Client: The target is 8-oxo-dGTP diphosphatase.

Target sequence: MKQIEVVAAIICNGGKIFATQRGYGEWKDWWEFPGGKIEIGESPEQALCREIREELATEISVGKLLHTVEYDYPHFHLTMHCYLCKVESGNLTLLEHEAAKWLSLDNLHSVNWLPADREVLEYLEK

Starting minibinder: SGLLSILFHLKRFAKKNNISFDKIEEYAKIVLPEFTDAFLSKFREFRRRVEALGGDVDDEDDFEDFDDDDFEGVFELYYAVRRLRRALKRQ

Structure prediction before any mutation:
Amino acid sequence: MKQIEVVAAIICNGGKIFATQRGYGEWKDWWEFPGGKIEIGESPEQALCREIREELATEISVGKLLHTVEYDYPHFHLTMHCYLCKVESGNLTLLEHEAAKWLSLDNLHSVNWLPADREVLEYLEK
Amino acid sequence: SGLLSILFHLKRFAKKNNISFDKIEEYAKIVLPEFTDAFLSKFREFRRRVEALGGDVDDEDDFEDFDDDDFEGVFELYYAVRRLRRALKRQ
Repeated sequence: MKQIEVVAAIICNGGKIFATQRGYGEWKDWWEFPGGKIEIGESPEQALCREIREELATEISVGKLLHTVEYDYPHFHLTMHCYLCKVESGNLTLLEHEAAKWLSLDNLHSVNWLPADREVLEYLEK
Repeated sequence: SGLLSILFHLKRFAKKNNISFDKIEEYAKIVLPEFTDAFLSKFREFRRRVEALGGDVDDEDDFEDFDDDDFEGVFELYYAVRRLRRALKRQ
């Protein structure tokens, strides 16, 4: 089975987290934490800062690793490292995703999360 | 299909940004080396179908018989297309 390793940013502000909606591909219209693949030579934090800059025109500070999801999709295995993050500068401009939403902790399930991303929610609800 | 969703996205992206399909093929050879032959085969078939239907096609239902059975790695292609889009905008 193919292996895919990604990083995801759980961007926090005022007790809310930032969720983004995919605009194309197999999972179009499903919701995820923004992020992407770790490229050769990058640390997870370098990859995450690059992805958020490219997707959202935003500089983030990367905090602690909240959880790593291991998930089997039909044709590949996903490893997703999820980091708590804060905005340092920028306005979370949607350069890639079709929509975004700030979700309070009691509203986390109000959107249709990708299966791997849905597993993260229980770690946010402590 | 996830491949069709990507192909229509690239068509809409190209129209919005005044980018030719020839340019997409040119940059795909550079940015998608692990997908180049497979992607270009499907993209060229997609182009032919779009042209045959008059060029103003935005309904995936018109393409439900599009042959994508042998394309593997659509999940990875999604990330590679993000790189392709960025390269096309920098020209």

Consultant: All structures and binding effects here come from computation rather than measurement.

Client: What happens with binder mutations I to V at position 6, E to K at 76 and R to M at 83?

Consultant: They are predicted to impair binding greatly, leaving no reliable pose. Binder E76 pairs with target K2 in the parent, so lysine may be repelled, though its effect isn't isolated.

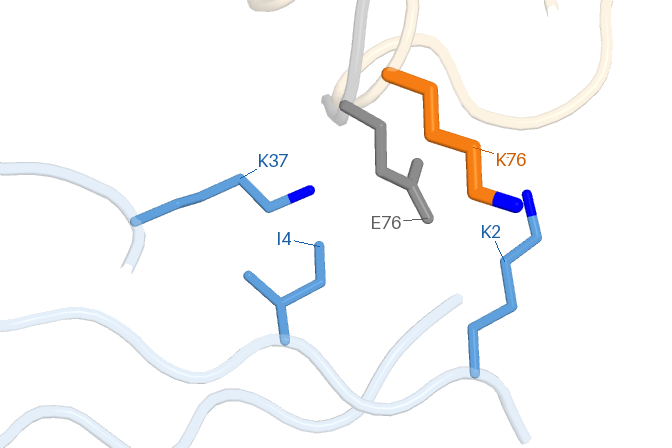
E to K at position 76 on the parent's pose, old side chain gray, new orange, and target K2, I4 and K37 blue. Each close-up shows one of several predicted models, with close polar atoms joined by dashes; the text counts only contacts that most of the models share.

Client: G to Y at position 2, E to Y at 72 and R to H at 83?

Consultant: This mutant is predicted to bind more weakly. Binder Y2 settles against target G25 and E26, but binder F75 loses target W27, possibly a costly trade.

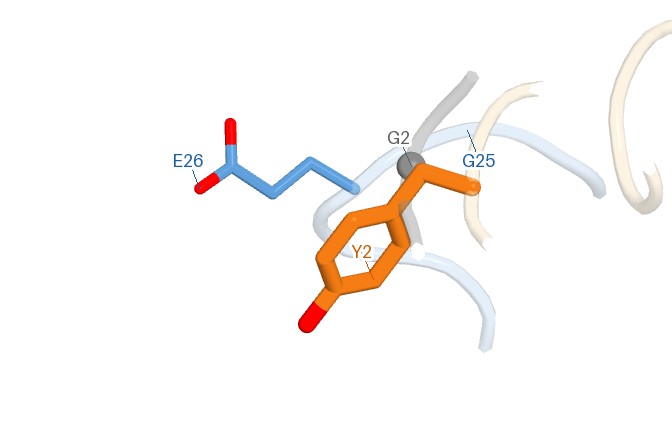
G to Y at position 2, with target G25 and E26.

Client: R to E at position 82, and R to F at both 85 and 86?

Consultant: Expected affinity falls sharply, and the pose is uncertain. The parent's arginines form salt bridges with target E51, E54, E55 and E96, an acidic patch that probably needs positive partners.

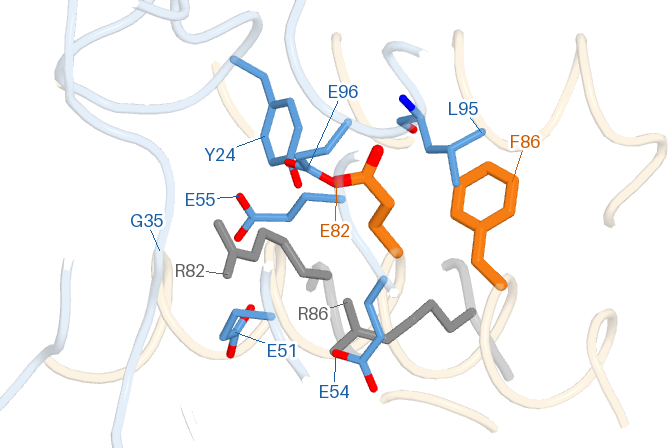
R to E at position 82 and R to F at 86 on the parent's pose, with target E51, E54, E55 and E96.

Client: G to D at position 55?

Consultant: It is predicted to impair binding severely, with no dependable pose. Contacts don't explain this, since the glycine has no steady target partner. Its loop may need glycine's backbone freedom.

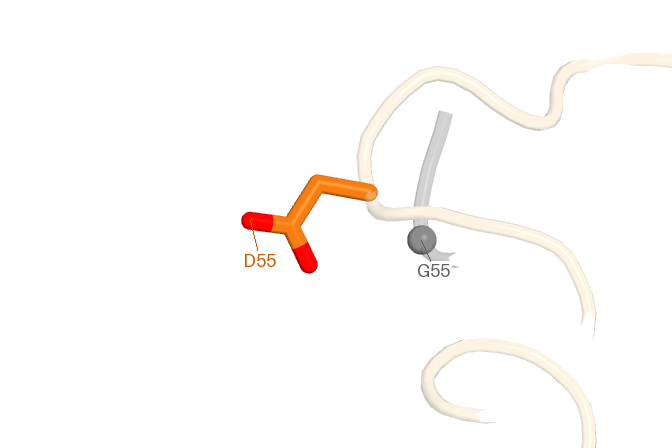
G to D at position 55 on the parent's pose, with no target residue nearby.

Client: E to K at position 76, Y to H at 79 and R to K at 86?

Consultant: Much weaker binding is predicted, without a trustworthy pose. The parent's salt bridges to target K2 and E54 and hydrogen bond to target R22 are all at risk together.

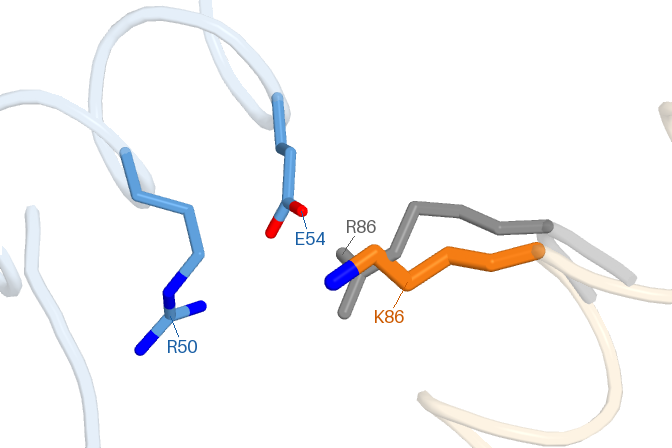
R to K at position 86 on the parent's pose, with target R50 and E54.

Client: V to R at position 74?

Consultant: That is predicted to improve binding, and the mutant becomes the parent. Valine has no steady contact, whereas arginine brushes target E26, suggesting charge attraction. Binder V81 and R85 also gain packing with target Y24, and binder R86 pairs with target E55.

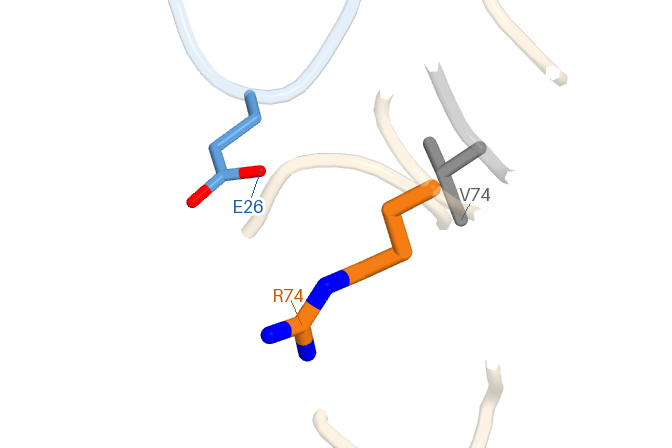
V to R at position 74, with target E26.

Client: E to D at position 34, Y to R at 79 and R to D at 83?

Consultant: These are expected to reduce affinity greatly, and no clear pose emerges. Binder Y79 lies against target I4 and K37, where arginine would plausibly suit neither the hydrophobic nor the positive neighbor.

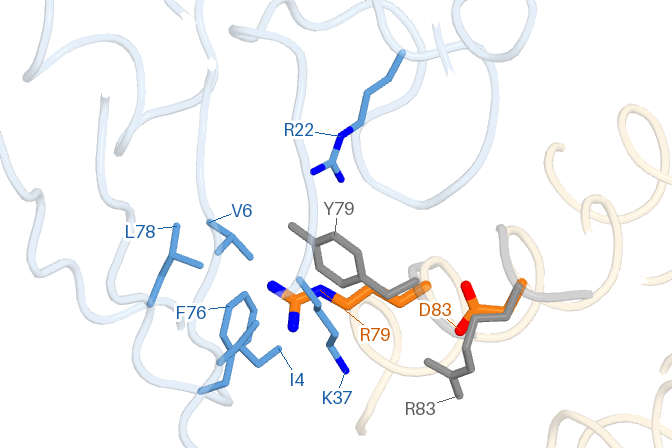
Y to R at position 79 and R to D at 83 on the parent's pose, with target I4, R22 and K37.

Client: L to F at position 7, R to G at 74 and Y to F at 79?

Consultant: Predicted binding is about unchanged, so the parent stays. Binder F79 rests against target V6 and K37, hinting that the ring matters more than the hydroxyl, although the mutations could offset each other.

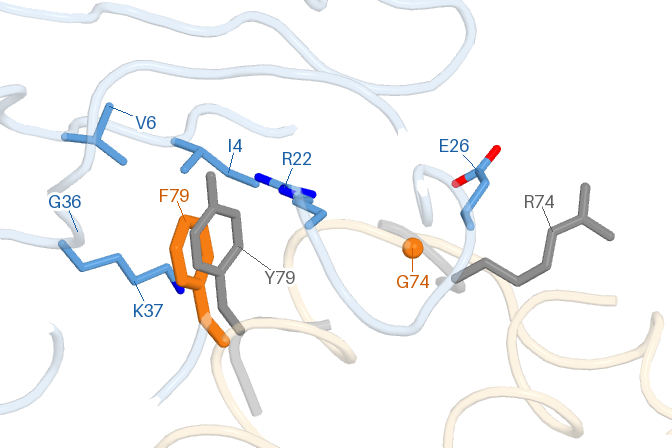
Y to F at position 79 and R to G at 74, with target V6, E26 and K37.

Client: G to D at position 2, and E to D at both 60 and 76?

Consultant: The mutant is predicted to bind far more weakly. Binder D2 hydrogen-bonds to target E26's backbone but brings like charges together, while the shorter D76 loses the bridge to target K2. Either could contribute.

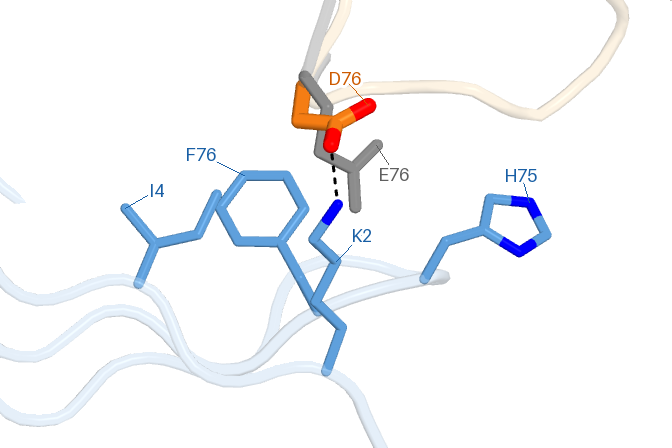
E to D at position 76, with target K2 and I4.

Client: F to V at position 75?

Consultant: This is expected to reduce affinity. Valine still touches target F76, but binder V81 and R85 lose target Y24, and binder R86 loses target E55, suggesting the helix sits differently.

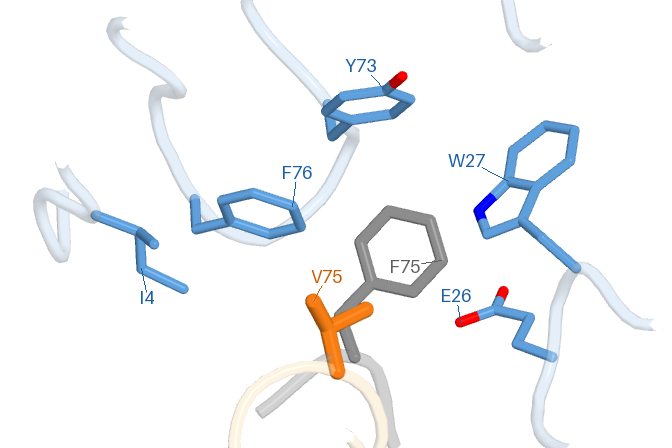
F to V at position 75, with target I4, W27 and F76.

Client: R to M at position 85?

Consultant: Little change in binding is predicted, and the parent stays. Methionine keeps the packing on target Y24 but loses the bonds to target L95 and E96. Binder R82 and R86 pair with E96 instead, perhaps compensating.

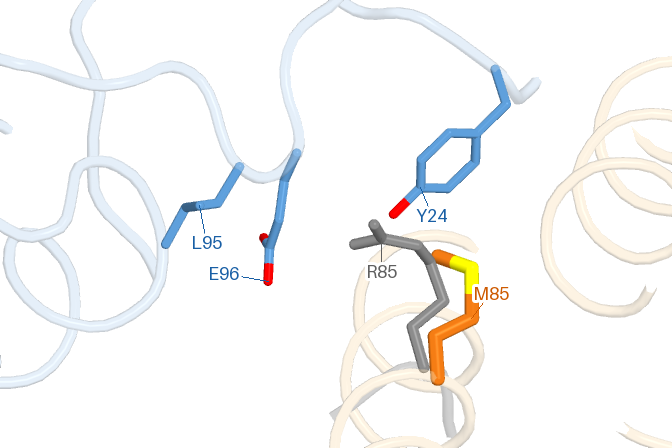
R to M at position 85, with target Y24, L95 and E96.

Client: S to F at position 5, H to W at 9 and R to A at 86?

Consultant: Together they are predicted to impair binding heavily, leaving the pose unresolved. Alanine cannot keep the bridges to target E51, E54 and E55, and the larger rings may crowd target Y24 and G25.

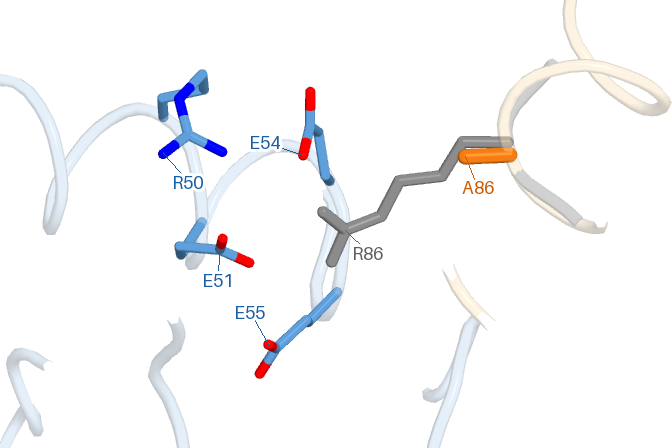
R to A at position 86 on the parent's pose, with target R50, E51, E54 and E55.

Client: E to F at position 72, F to V at 75 and K to L at 89?

Consultant: This mutant is predicted to bind more tightly and becomes the parent. Binder V75 reaches target I4 as well as F76, and binder Y78 gains a hydrogen bond to target R22. Binder F72 and L89 make little contact, yet valine alone was unfavorable, so context seems to matter.

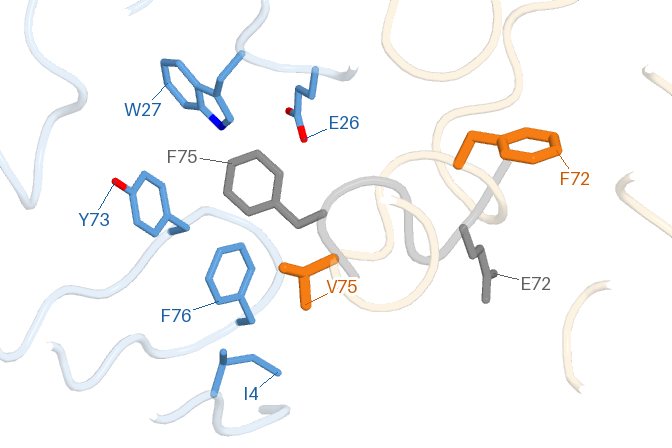
F to V at position 75 and E to F at 72, with target I4 and F76.

Client: S to D at position 5, V to F at 75 and E to D at 76?

Consultant: Predicted affinity drops. Binder D5 keeps the hydrogen bond to target G25 and binder D76 pairs with target K37, but position 75 loses its packing on target I4 and F76, which may outweigh that.

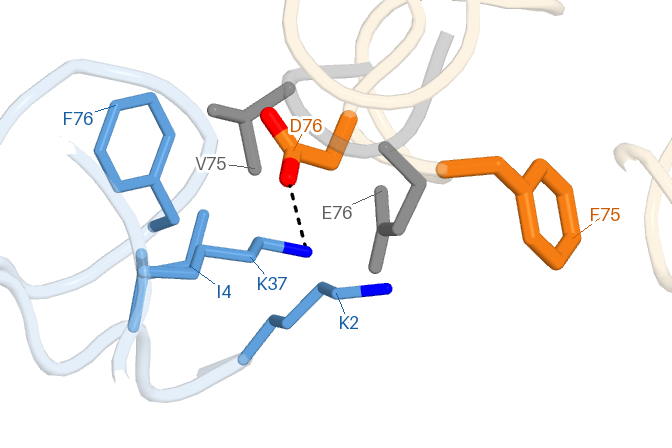
E to D at position 76 and V to F at 75, with target K2, I4, K37 and F76.

Client: V to T at position 57, G to D at 73 and A to G at 80?

Consultant: These are expected to enhance affinity, and all join the parent. Binder D73 adds a salt bridge to target K2. That is the likeliest contributor, though unproven, as the other two positions make no steady target contact.

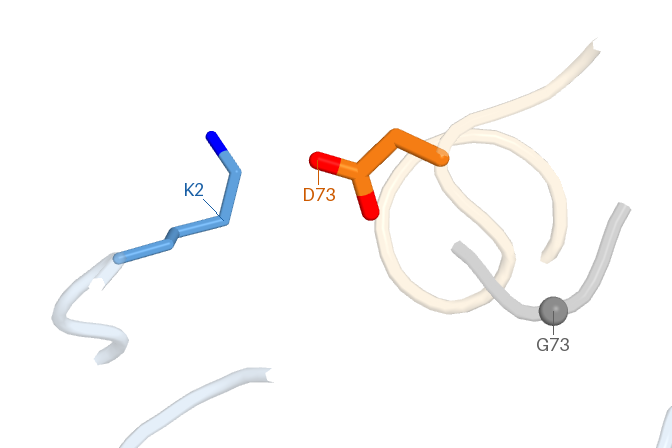
G to D at position 73, with target K2 and the old binder laid onto the new pose.

Client: S to V at position 5, R to N at 74 and V to W at 75?

Consultant: Binding is predicted to weaken greatly. Tryptophan packs broadly, but valine loses serine's hydrogen bond to target G25's backbone, and asparagine trades the salt bridge with target E26 for a hydrogen bond.

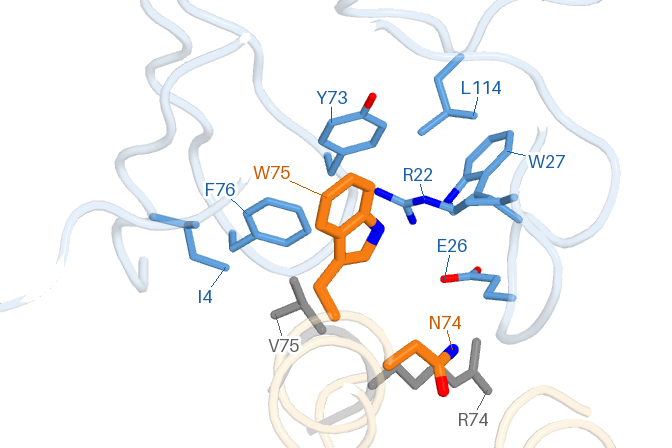
V to W at position 75 and R to N at 74, with target E26, W27 and F76.

Client: V to W at position 75 alone?

Consultant: It is predicted to impair binding, less severely than the combination. Tryptophan keeps target F76 and adds target R22, W27, Y73 and L114, but loses I4. Broader contact need not mean better fit.

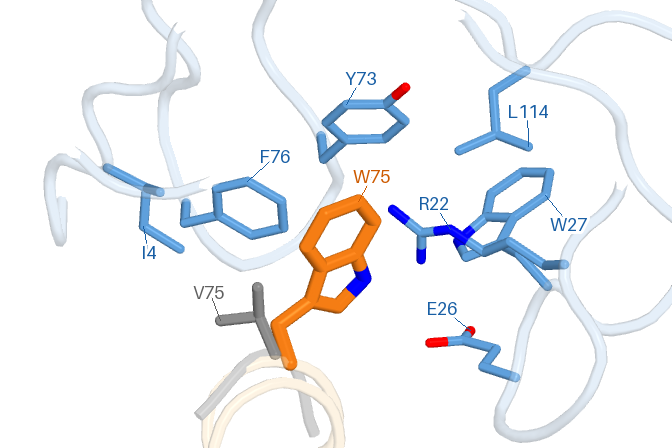
V to W at position 75, with target I4, W27, Y73, F76 and L114.

Client: V to F at position 75?

Consultant: Weaker binding is predicted. The ring touches target I4, K37 and F76, but binder Y79 loses target I4. In this parent, valine may leave its neighbor more room.

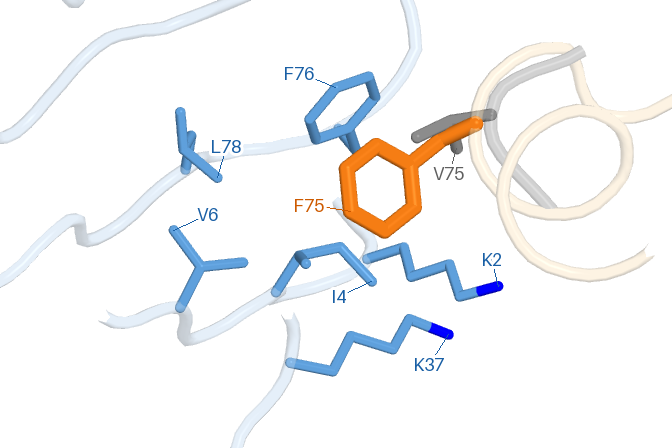
V to F at position 75, with target I4, K37 and F76.

Client: Y to R at position 78?

Consultant: That is expected to reduce affinity sharply. Arginine gains bridges to target E32 and E96, but sits beside positive target R22, formerly tyrosine's hydrogen-bond partner. Binder R86 also loses target E51 and E55, so the costs apparently dominate.

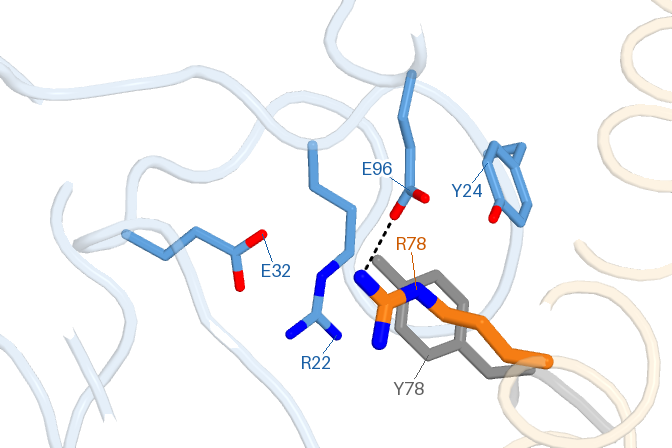
Y to R at position 78, with target R22, Y24, E32 and E96.

Client: Which design is best overall?

Consultant: The one carrying T57, F72, D73, R74, V75, G80 and L89, predicted to bind far more tightly than the start.

Its sequence: SGLLSILFHLKRFAKKNNISFDKIEEYAKIVLPEFTDAFLSKFREFRRRVEALGGDTDDEDDFEDFDDDDFFDRVELYYGVRRLRRALLRQ

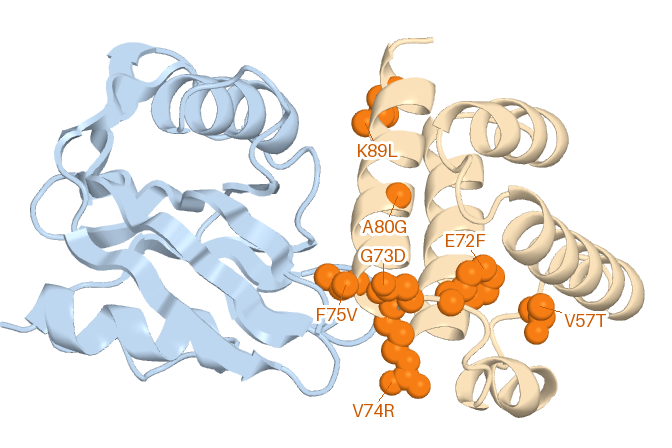
The final complex, target pale blue and binder pale orange, with mutated side chains as orange spheres.

Client: What does this target want from a binder?

Consultant: The predictions favor a helix with charges matched to each patch. Binder R82 and R86 face target E51, E54 and E55, binder R74 meets target E26, and binder D73 and E76 pair with target K2.

Between these, they favor tyrosine at binder position 78 against target R22 and Y24, an aromatic ring at 79 and, in the final context, compact valine at 75. Position 85 tolerates methionine. On the first helix, binder S5, I6 and H9 cover target Y24 and G25.

They argue against positive charge at binder positions 76, 78 and 79, removing the arginines at 82 and 86, and aspartate at 55, though only the mutations at 55 and 78 appear on their own.